# Fitting a minibinder to the copper chaperone PCu(A)C

A lone tryptophan sits on a β-strand of PCu(A)C, a copper chaperone from an unclassified Leucobacter, two positions away from an arginine. Here we follow a 71-residue minibinder as a script edits it against this target. Every structure is computed, and the effect of each edit is judged from a predicted interface rather than measured.

Target sequence, possibly one domain of the protein: MLHLEHGWVRAGRDDVTGFFGTLHNSSGLEITVRGGRSPAANAVELHDIIQQHDGRKQMTQLANGITIPAQGSITLAPGGLHGMLIGLDHRLNDGERVQIALETNTAHVELTLTARRRPPTTSL

Starting binder: MPRFRNLREMLREFRRRQRELEEFEQEFLRNGRRGGRDDDDDWDEYMNMFQEMREFQREFRRFLRRRRRRR

Predicted complex (target, then binder):
């Protein structure tokens, strides 16, 4: 019941990269995504910008994952919540297909994303 | 990657690098992430520092393993 719309992986990085897009939960129940696996990396993690008690912000792994409401969606983007592939076994080429299995409270969700070096032109 | 002669030297360098990363993180996230269109570039720069710290941590673990095995 999860679908990643406009999903992509940042190409051209060694060791650590990110994946992005909008996760839609089209089911009638909440889905919690706790992390994932990928043959291309040692670990798949979710990270976000968390405000600390002293008011400072920190990019932090969400060990308990994220919860997507029934019929809701959540956006993974570089400036906020995003996915990370850690320990890449090779540098991802532009156009390369990357498999990521998200681990949820219901079932694994298989994603196949295309690696891209950067969106062509930022629009406004 | 720096070569280290003893544990005290490695720990001092590790803590120094950790503080630098934390300082960069605060400055970068506070200044560059307030809805700007440059989030992709800022994210890449942060990831570069994250990777450097990961490389240092791997070297540190290798150092500790070599010392333990020789005993």
């Amino acid at each position: 019941m999860l679908h990643l719309e406009h999903g992509w992986v940042r190409a051209g990085r060694d060791d650590v990269t990110g994946f992005f897009g909008t996760l839609h939960n089209s089911s009638g129940l909440e889905i919690t995504v706790r992390g994932g696996r990928s043959p291309a990396a040692n670990a798949v993690e979710l990270h976000d910008i968390i405000q600390q008690h002293d008011g400072r912000k920190q990019m932090t792994q969400l060990a308990n994952g994220i919860t997507i409401p029934a019929q809701g969606s959540i956006t993974l983007a570089p400036g906020g919540l995003h996915g990370m592939l850690i320990g890449l076994d090779h540098r991802l080429n532009d156009g390369e297909r990357v498999q990521i299995a998200l681990e949820t409270n219901t079932a694994h969700v298989e994603l196949t994303l295309t690696a891209r070096r950067r969106p062509p032109t930022t629009s406004l | 990657m720096p070569r280290f002669r003893n544990l005290r030297e490695m720990l001092r360098e590790f803590r120094r690098r950790q503080r630098e990363l934390e300082e960069f993180e605060q400055e970068f996230l506070r200044n560059g992430r307030r809805g700007g269109r440059d989030d992709d570039d800022d994210w890449d720069e942060y990831m570069n520092m994250f990777q450097e710290m990961r490389e240092f941590q791997r070297e540190f673990r290798r150092f500790l393993r070599r010392r333990r095995r020789r005993r």

Each mutant is made from the incumbent, the best design so far, and compared with it. Edited residues are the binder's, and the partners they touch are the target's.

## D40L

Q: The starting binder has no reliable pose, so D40, on helix 2, has no known partners. What does leucine do there?

A: The mutant ranks higher and becomes the incumbent. L40 rests against W8, R10, P78 and R118. The rings and arginine stems probably offer a nonpolar patch that suits leucine better than a short, charged aspartate.

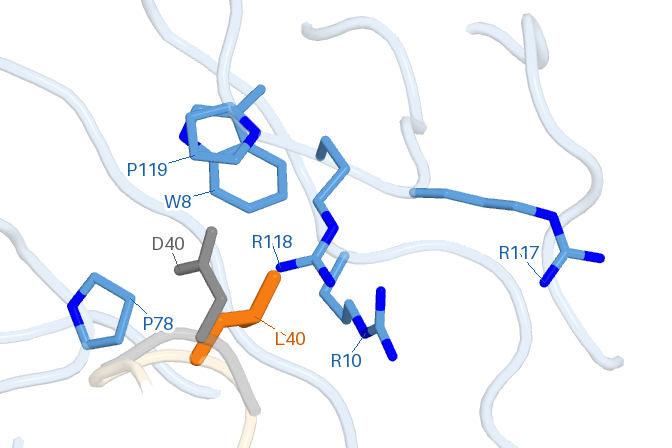
D40L beside target W8, R10, P78 and R118, with the old side chain gray, the new one orange and the target blue. Only one of the repeated predictions is pictured each time, with dashes for its possible hydrogen bonds; the text goes by what most predictions agree on, which may be fewer bonds.

## L40Q and D44W

Q: L40 covers that patch, while nearby D44 forms salt bridges with R10 and R13 and hydrogen-bonds to R13's backbone. Can glutamine and tryptophan stand in?

A: Predicted binding is far weaker, and the pose becomes uncertain. Losing either the nonpolar contact or the charge pairing could be responsible.

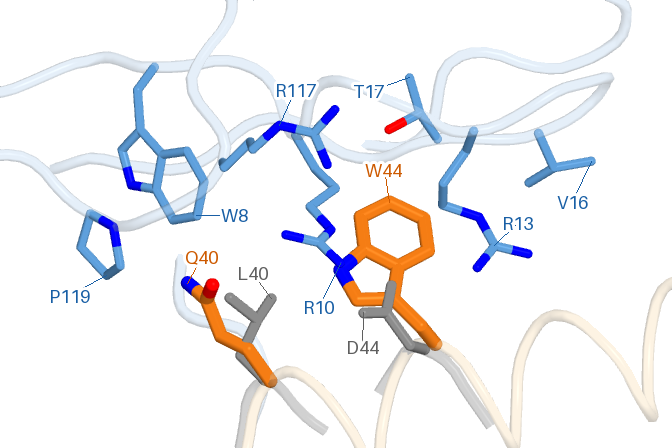
L40Q and D44W, overlaid on the earlier pose, near target W8, R10 and R13.

## E22Y, E25Y, L40F and W43D

Q: On helix 1, E22 touches R56, and E25 touches K57 and Q58. On helix 2, L40 holds its patch, and W43 spreads over residues including F20, P78 and H82, hydrogen-bonding to the last. What if all four change?

A: This mutant ranks lower and has no dependable pose. Shrinking W43 to aspartate is a plausible cost, though not an isolated one.

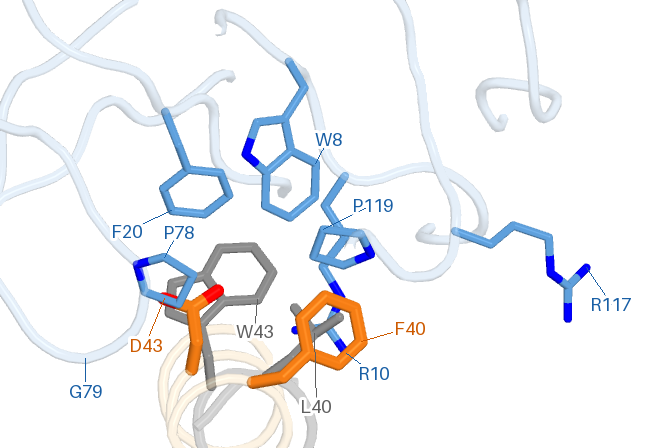
W43D and L40F near target W8, R10, F20 and P78.

## D42G and Q51A

Q: On helix 2, D42 has no steady partner, while Q51 hydrogen-bonds to R13 and touches D15 and V16. What comes of trimming both?

A: Binding is predicted to tighten, and both edits carry forward. G42 stays clear of the target, and A51 keeps only V16. The pose shifts: binder D41 pairs with R10, and W43 trades R10 and R13 for I49 and M59. This reseating may explain the gain.

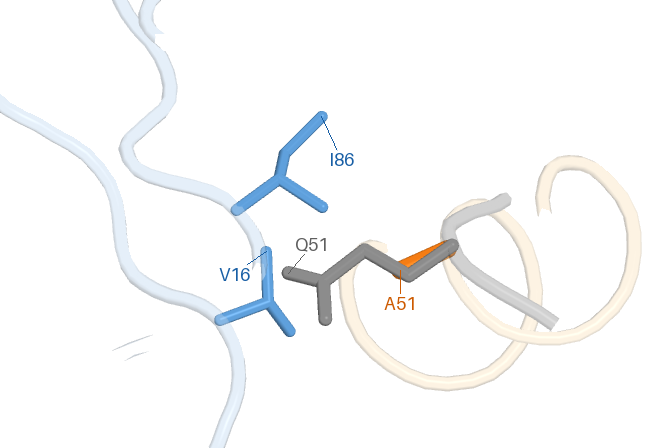
Q51A near target V16 and I86, with the old binder overlaid on the new pose.

## Q26D, Y46T and R54S

Q: Q26, on helix 1, touches R56. On helix 2, Y46 lies against M59 and hydrogen-bonds to its backbone, while R54 pairs with target E45 and touches I86. Will shorter side chains serve?

A: The mutant ranks far lower, with no clear pose. The replacements probably cannot reach the old partners.

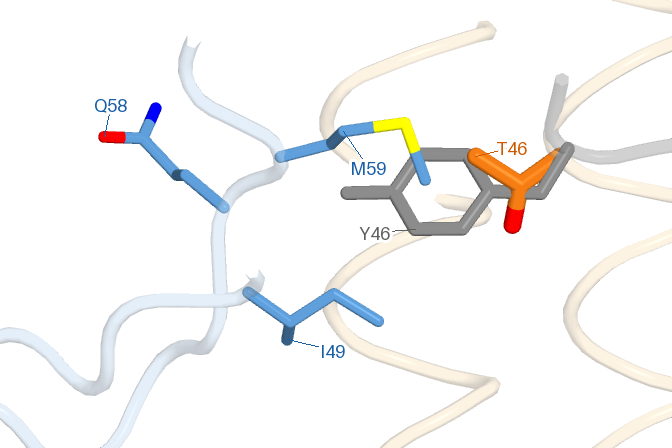
Y46T beside target I49, Q58 and M59.

## Y46F

Q: Y46 offers M59 both a ring and a hydroxyl. What happens with the ring alone?

A: The prediction is weaker binding. F46 still touches M59, but the hydrogen bond disappears and the pose shifts, breaking binder D41's salt bridge with R10. The hydroxyl seems to help position the helix.

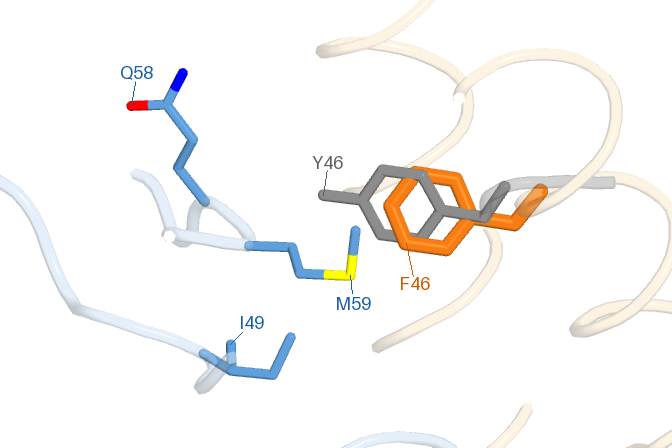
Y46F beside target I49, Q58 and M59.

## E25A, D44E and A51M

Q: E25 touches Q58, D44 pairs with R10 and touches R13, and A51 meets V16. How does this trio of edits fare?

A: It ranks far lower, and no pose is reliable. Glutamate preserves the charge at 44, so length may matter there, though either other edit could be the cause.

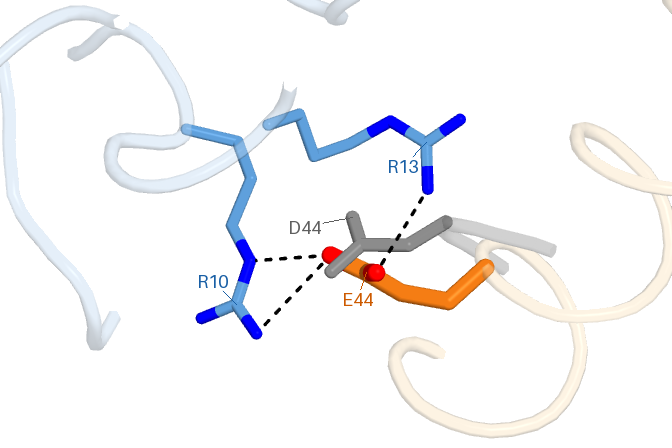
D44E beside target R10 and R13.

## W43H

Q: W43 now contacts I49, M59, P78 and G79. What does a smaller ring do?

A: The mutant is predicted to bind more weakly. H43 sits against F20, P78 and H82, and binder M47 loses F20. In this setting, histidine apparently does not make up for tryptophan's reach to I49 and M59.

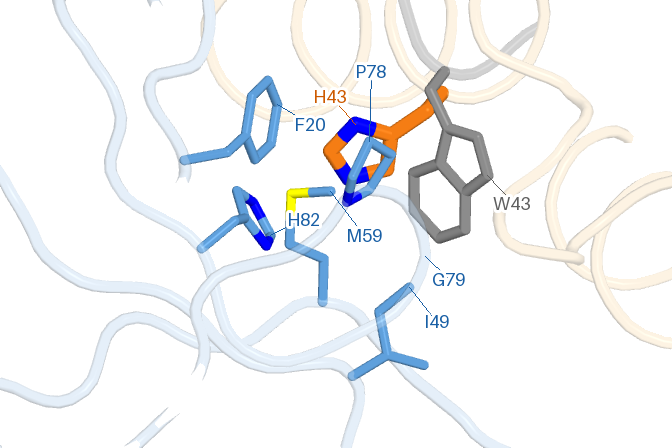
W43H among target F20, I49, M59, P78 and H82.

## E22D, L29K, D38P and N48R

Q: On helix 1, E22 grazes R56 and L29 leans on K57. Loop residue D38 has no steady partner, and N48, on helix 2, brushes D15 and V16. What follows from changing them?

A: The ranking falls. D22 pairs with R56 and R48 reaches D14, but K29 only skims G55, and P38 stays free. Binder D44 also loses R13, and M47 loses F20. Lost packing may outweigh the new salt bridges.

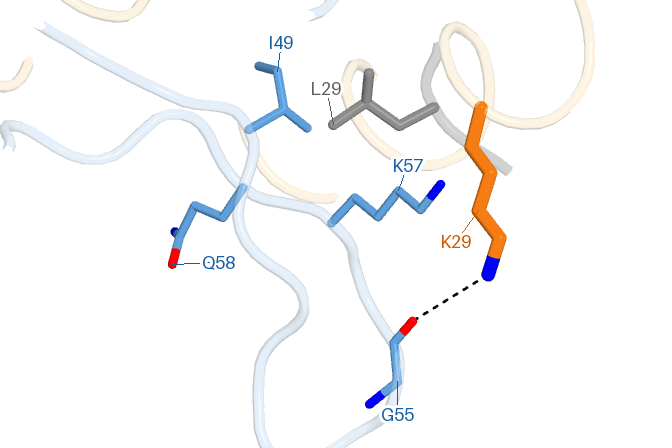
L29K near target I49, G55, K57 and Q58.

## L40R and Y46R

Q: L40 touches W8, R10 and P78, and Y46 holds M59. Can arginines take over?

A: Binding is predicted to be much weaker, with no settled pose. Arginine at 40 would face the like-charged R10, and the ring at 46 is gone too.

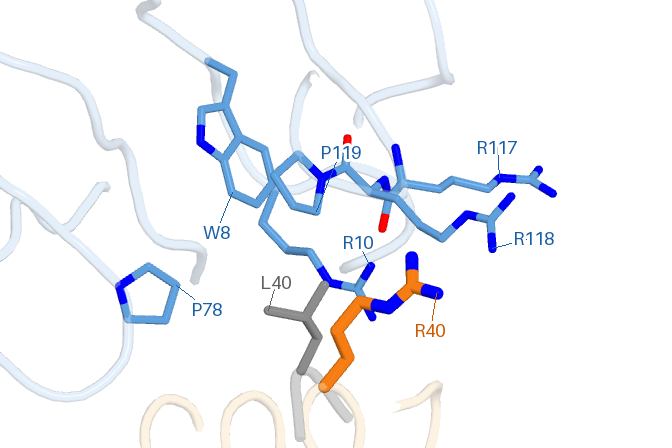
L40R, overlaid on the earlier pose, near target W8, R10, P78 and R118.

## F50W

Q: F50, on helix 2, lies against target H47 and M59. What does a larger ring change?

A: The ranking hardly moves, so the incumbent stays. W50 adds V16, M84 and I86, but the pose shifts and binder W43 leaves I49, M59 and G79 for other partners. Gains and losses may cancel.

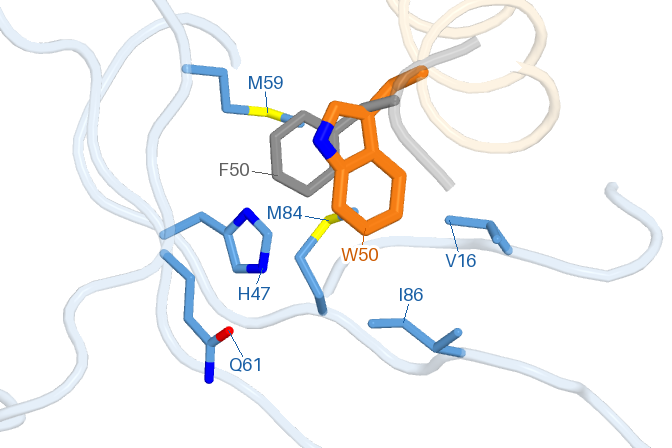
F50W among target V16, H47, M59, M84 and I86.

## R37S, L40M, D44Y and F50Q

Q: Loop residue R37 skims P78, L40 sits by W8, D44 pairs with R10, and F50 covers target H47 and M59. What if all are replaced?

A: The mutant ranks much lower and lacks a trustworthy pose. It gives up a salt bridge and an aromatic contact together, so no single cause stands out.

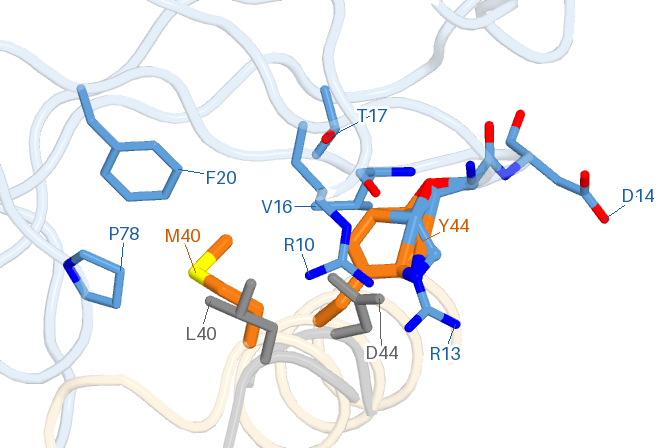
L40M and D44Y near target R10, R13, F20 and P78.

## E22R, E25A, Y46F and A51K

Q: E22 grazes R56, E25 touches Q58, Y46 bonds to M59, and A51 meets V16. How does this more positive binder do?

A: Far weaker binding is predicted. In a shifted pose, K51 pairs with D14, but R22 approaches the like-charged R56, A25 loses contact, and F46 lacks the hydrogen bond. Y46F is unfavorable alone, and the others likely add to the cost.

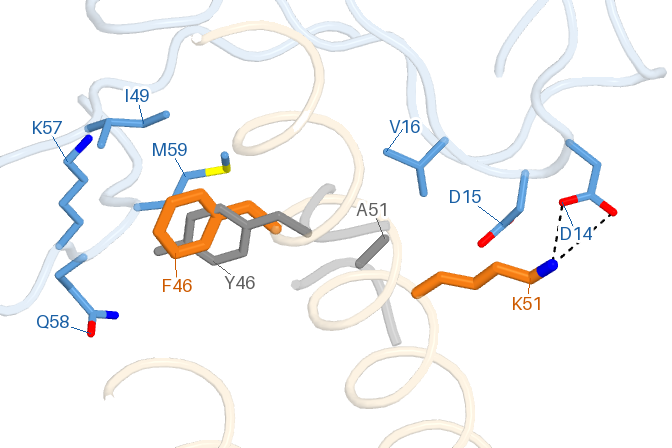
Y46F and A51K near target D14, D15, I49 and M59.

## N31E, W43H and F50W

Q: Loop residue N31 has no steady partner, W43 spans I49, M59, P78 and G79, and F50 touches target H47 and M59. How do these edits combine?

A: The mutant ranks higher, and all three edits are kept. H43 lies against F20, P78, G79 and H82, while W50 adds Q61 and a hydrogen bond to M59's backbone. Binder Y46 gains I49, M47 gains M59, and E45 pairs with R13.

Neither ring edit helps alone, so a smaller ring at 43 may complement a larger one at 50. E31 makes no steady contact, but its contribution cannot be excluded.

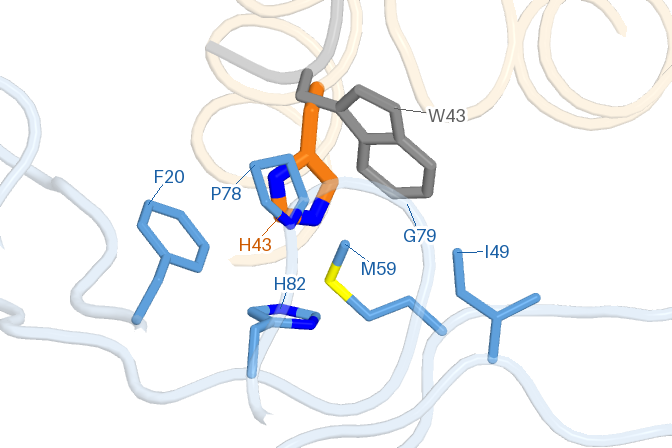
W43H among target F20, P78, G79 and H82.

## G35S, R37E, D41E and N48R

Q: In the loop, G35 has no steady partner and R37 brushes P78 and G79. On helix 2, D41 pairs with R10 and N48 grazes R13. What do these swaps bring?

A: Predicted binding is tighter, making this the incumbent. S35 stays free, E37 touches P119, and E41 keeps the salt bridge. Reversing the charge at 37 may suit the target's arginine-rich tail, yet R48 sits near the like-charged R13, so the contacts explain the gain poorly.

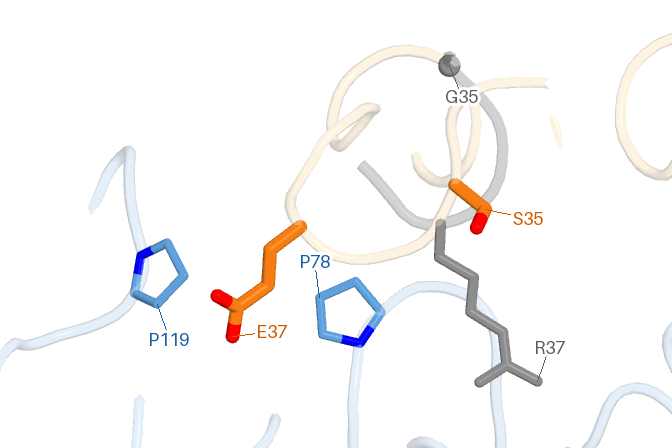
R37E and G35S near target P78 and P119, with the old binder overlaid on the new pose.

## E25D, R48N, W50Y and A51E

Q: E25 touches Q58, R48 neighbors R13, W50 packs and bonds at M59, and A51 skims V16. What happens when all four change?

A: The ranking drops sharply and the pose becomes uncertain. Tyrosine may not reproduce W50's bond, and E51 could clash with the acidic D14 and D15.

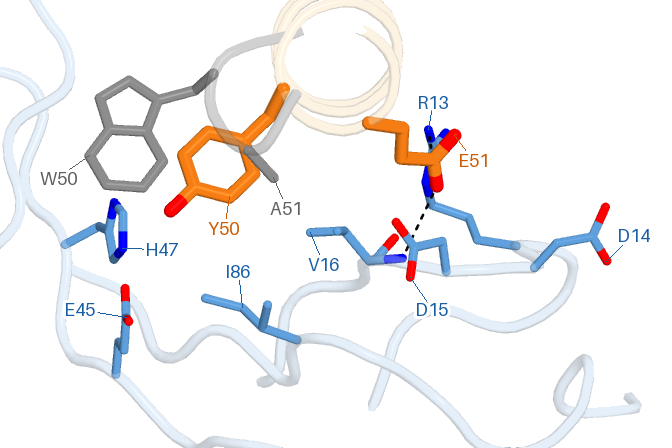
W50Y and A51E near target D14, D15, V16 and H47.

## G36P, D38E and F60I

Q: In the loop, G36 grazes P78 and G79, while D38 has no steady partner. Nor does F60, on helix 2. Do these positions matter?

A: The mutant ranks about level, and the incumbent remains. No new side chain holds the target. Binder E37 trades P119 for a salt bridge with R118 and H43 bonds to H82, but E41 loses R10, perhaps an even exchange.

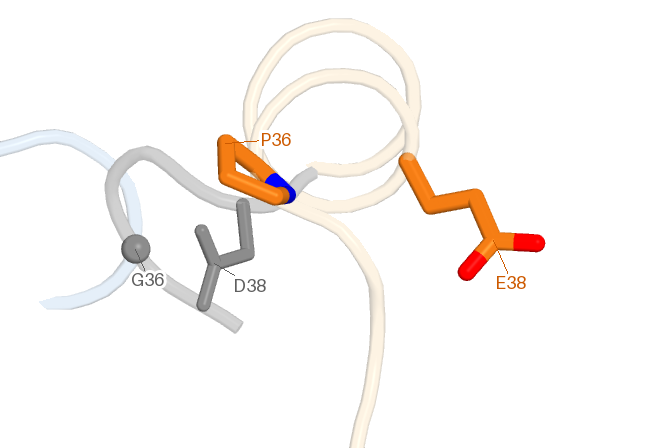
G36P and D38E, with the old binder overlaid on the new pose and no target residue close enough to draw.

## What this target wants

The best design carries N31E, G35S, R37E, D40L, D41E, D42G, W43H, N48R, F50W and Q51A. It ranks far higher than the start, with a confident predicted interface.

Final binder: MPRFRNLREMLREFRRRQRELEEFEQEFLREGRRSGEDDLEGHDEYMRMWAEMREFQREFRRFLRRRRRRR

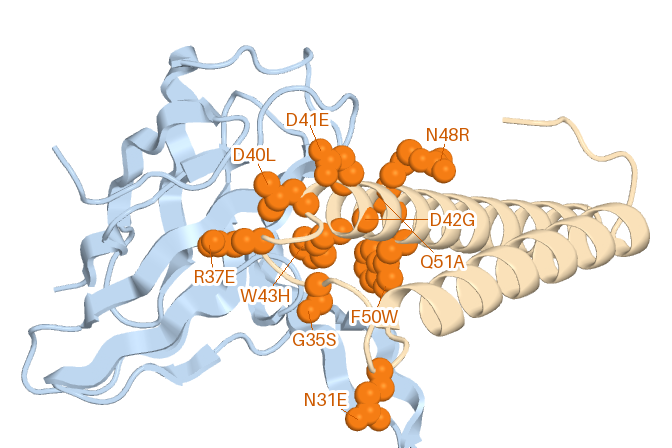
The final complex, with the target pale blue, the binder pale orange and changed side chains as orange spheres.

The predictions favor an interface carried by helix 2. Leucine at binder position 40 covers target W8, R10 and P78, while acids at 41, 44 and 45 meet R10 and R13. Tyrosine at 46 and tryptophan at 50 both pack against M59 and hydrogen-bond to its backbone, with methionine at 47 packing alongside. Histidine at 43 fits by F20 and H82, though it is favored only together with W50 and E31. At the edges, binder R54 pairs with target E45, and helix 1 touches I49, K57 and Q58.

The clearest things to avoid are aspartate at 40 and losing the hydroxyl at 46. Every mutant that replaces L40 or D44, or enlarges A51, also ranks lower, although always alongside other edits.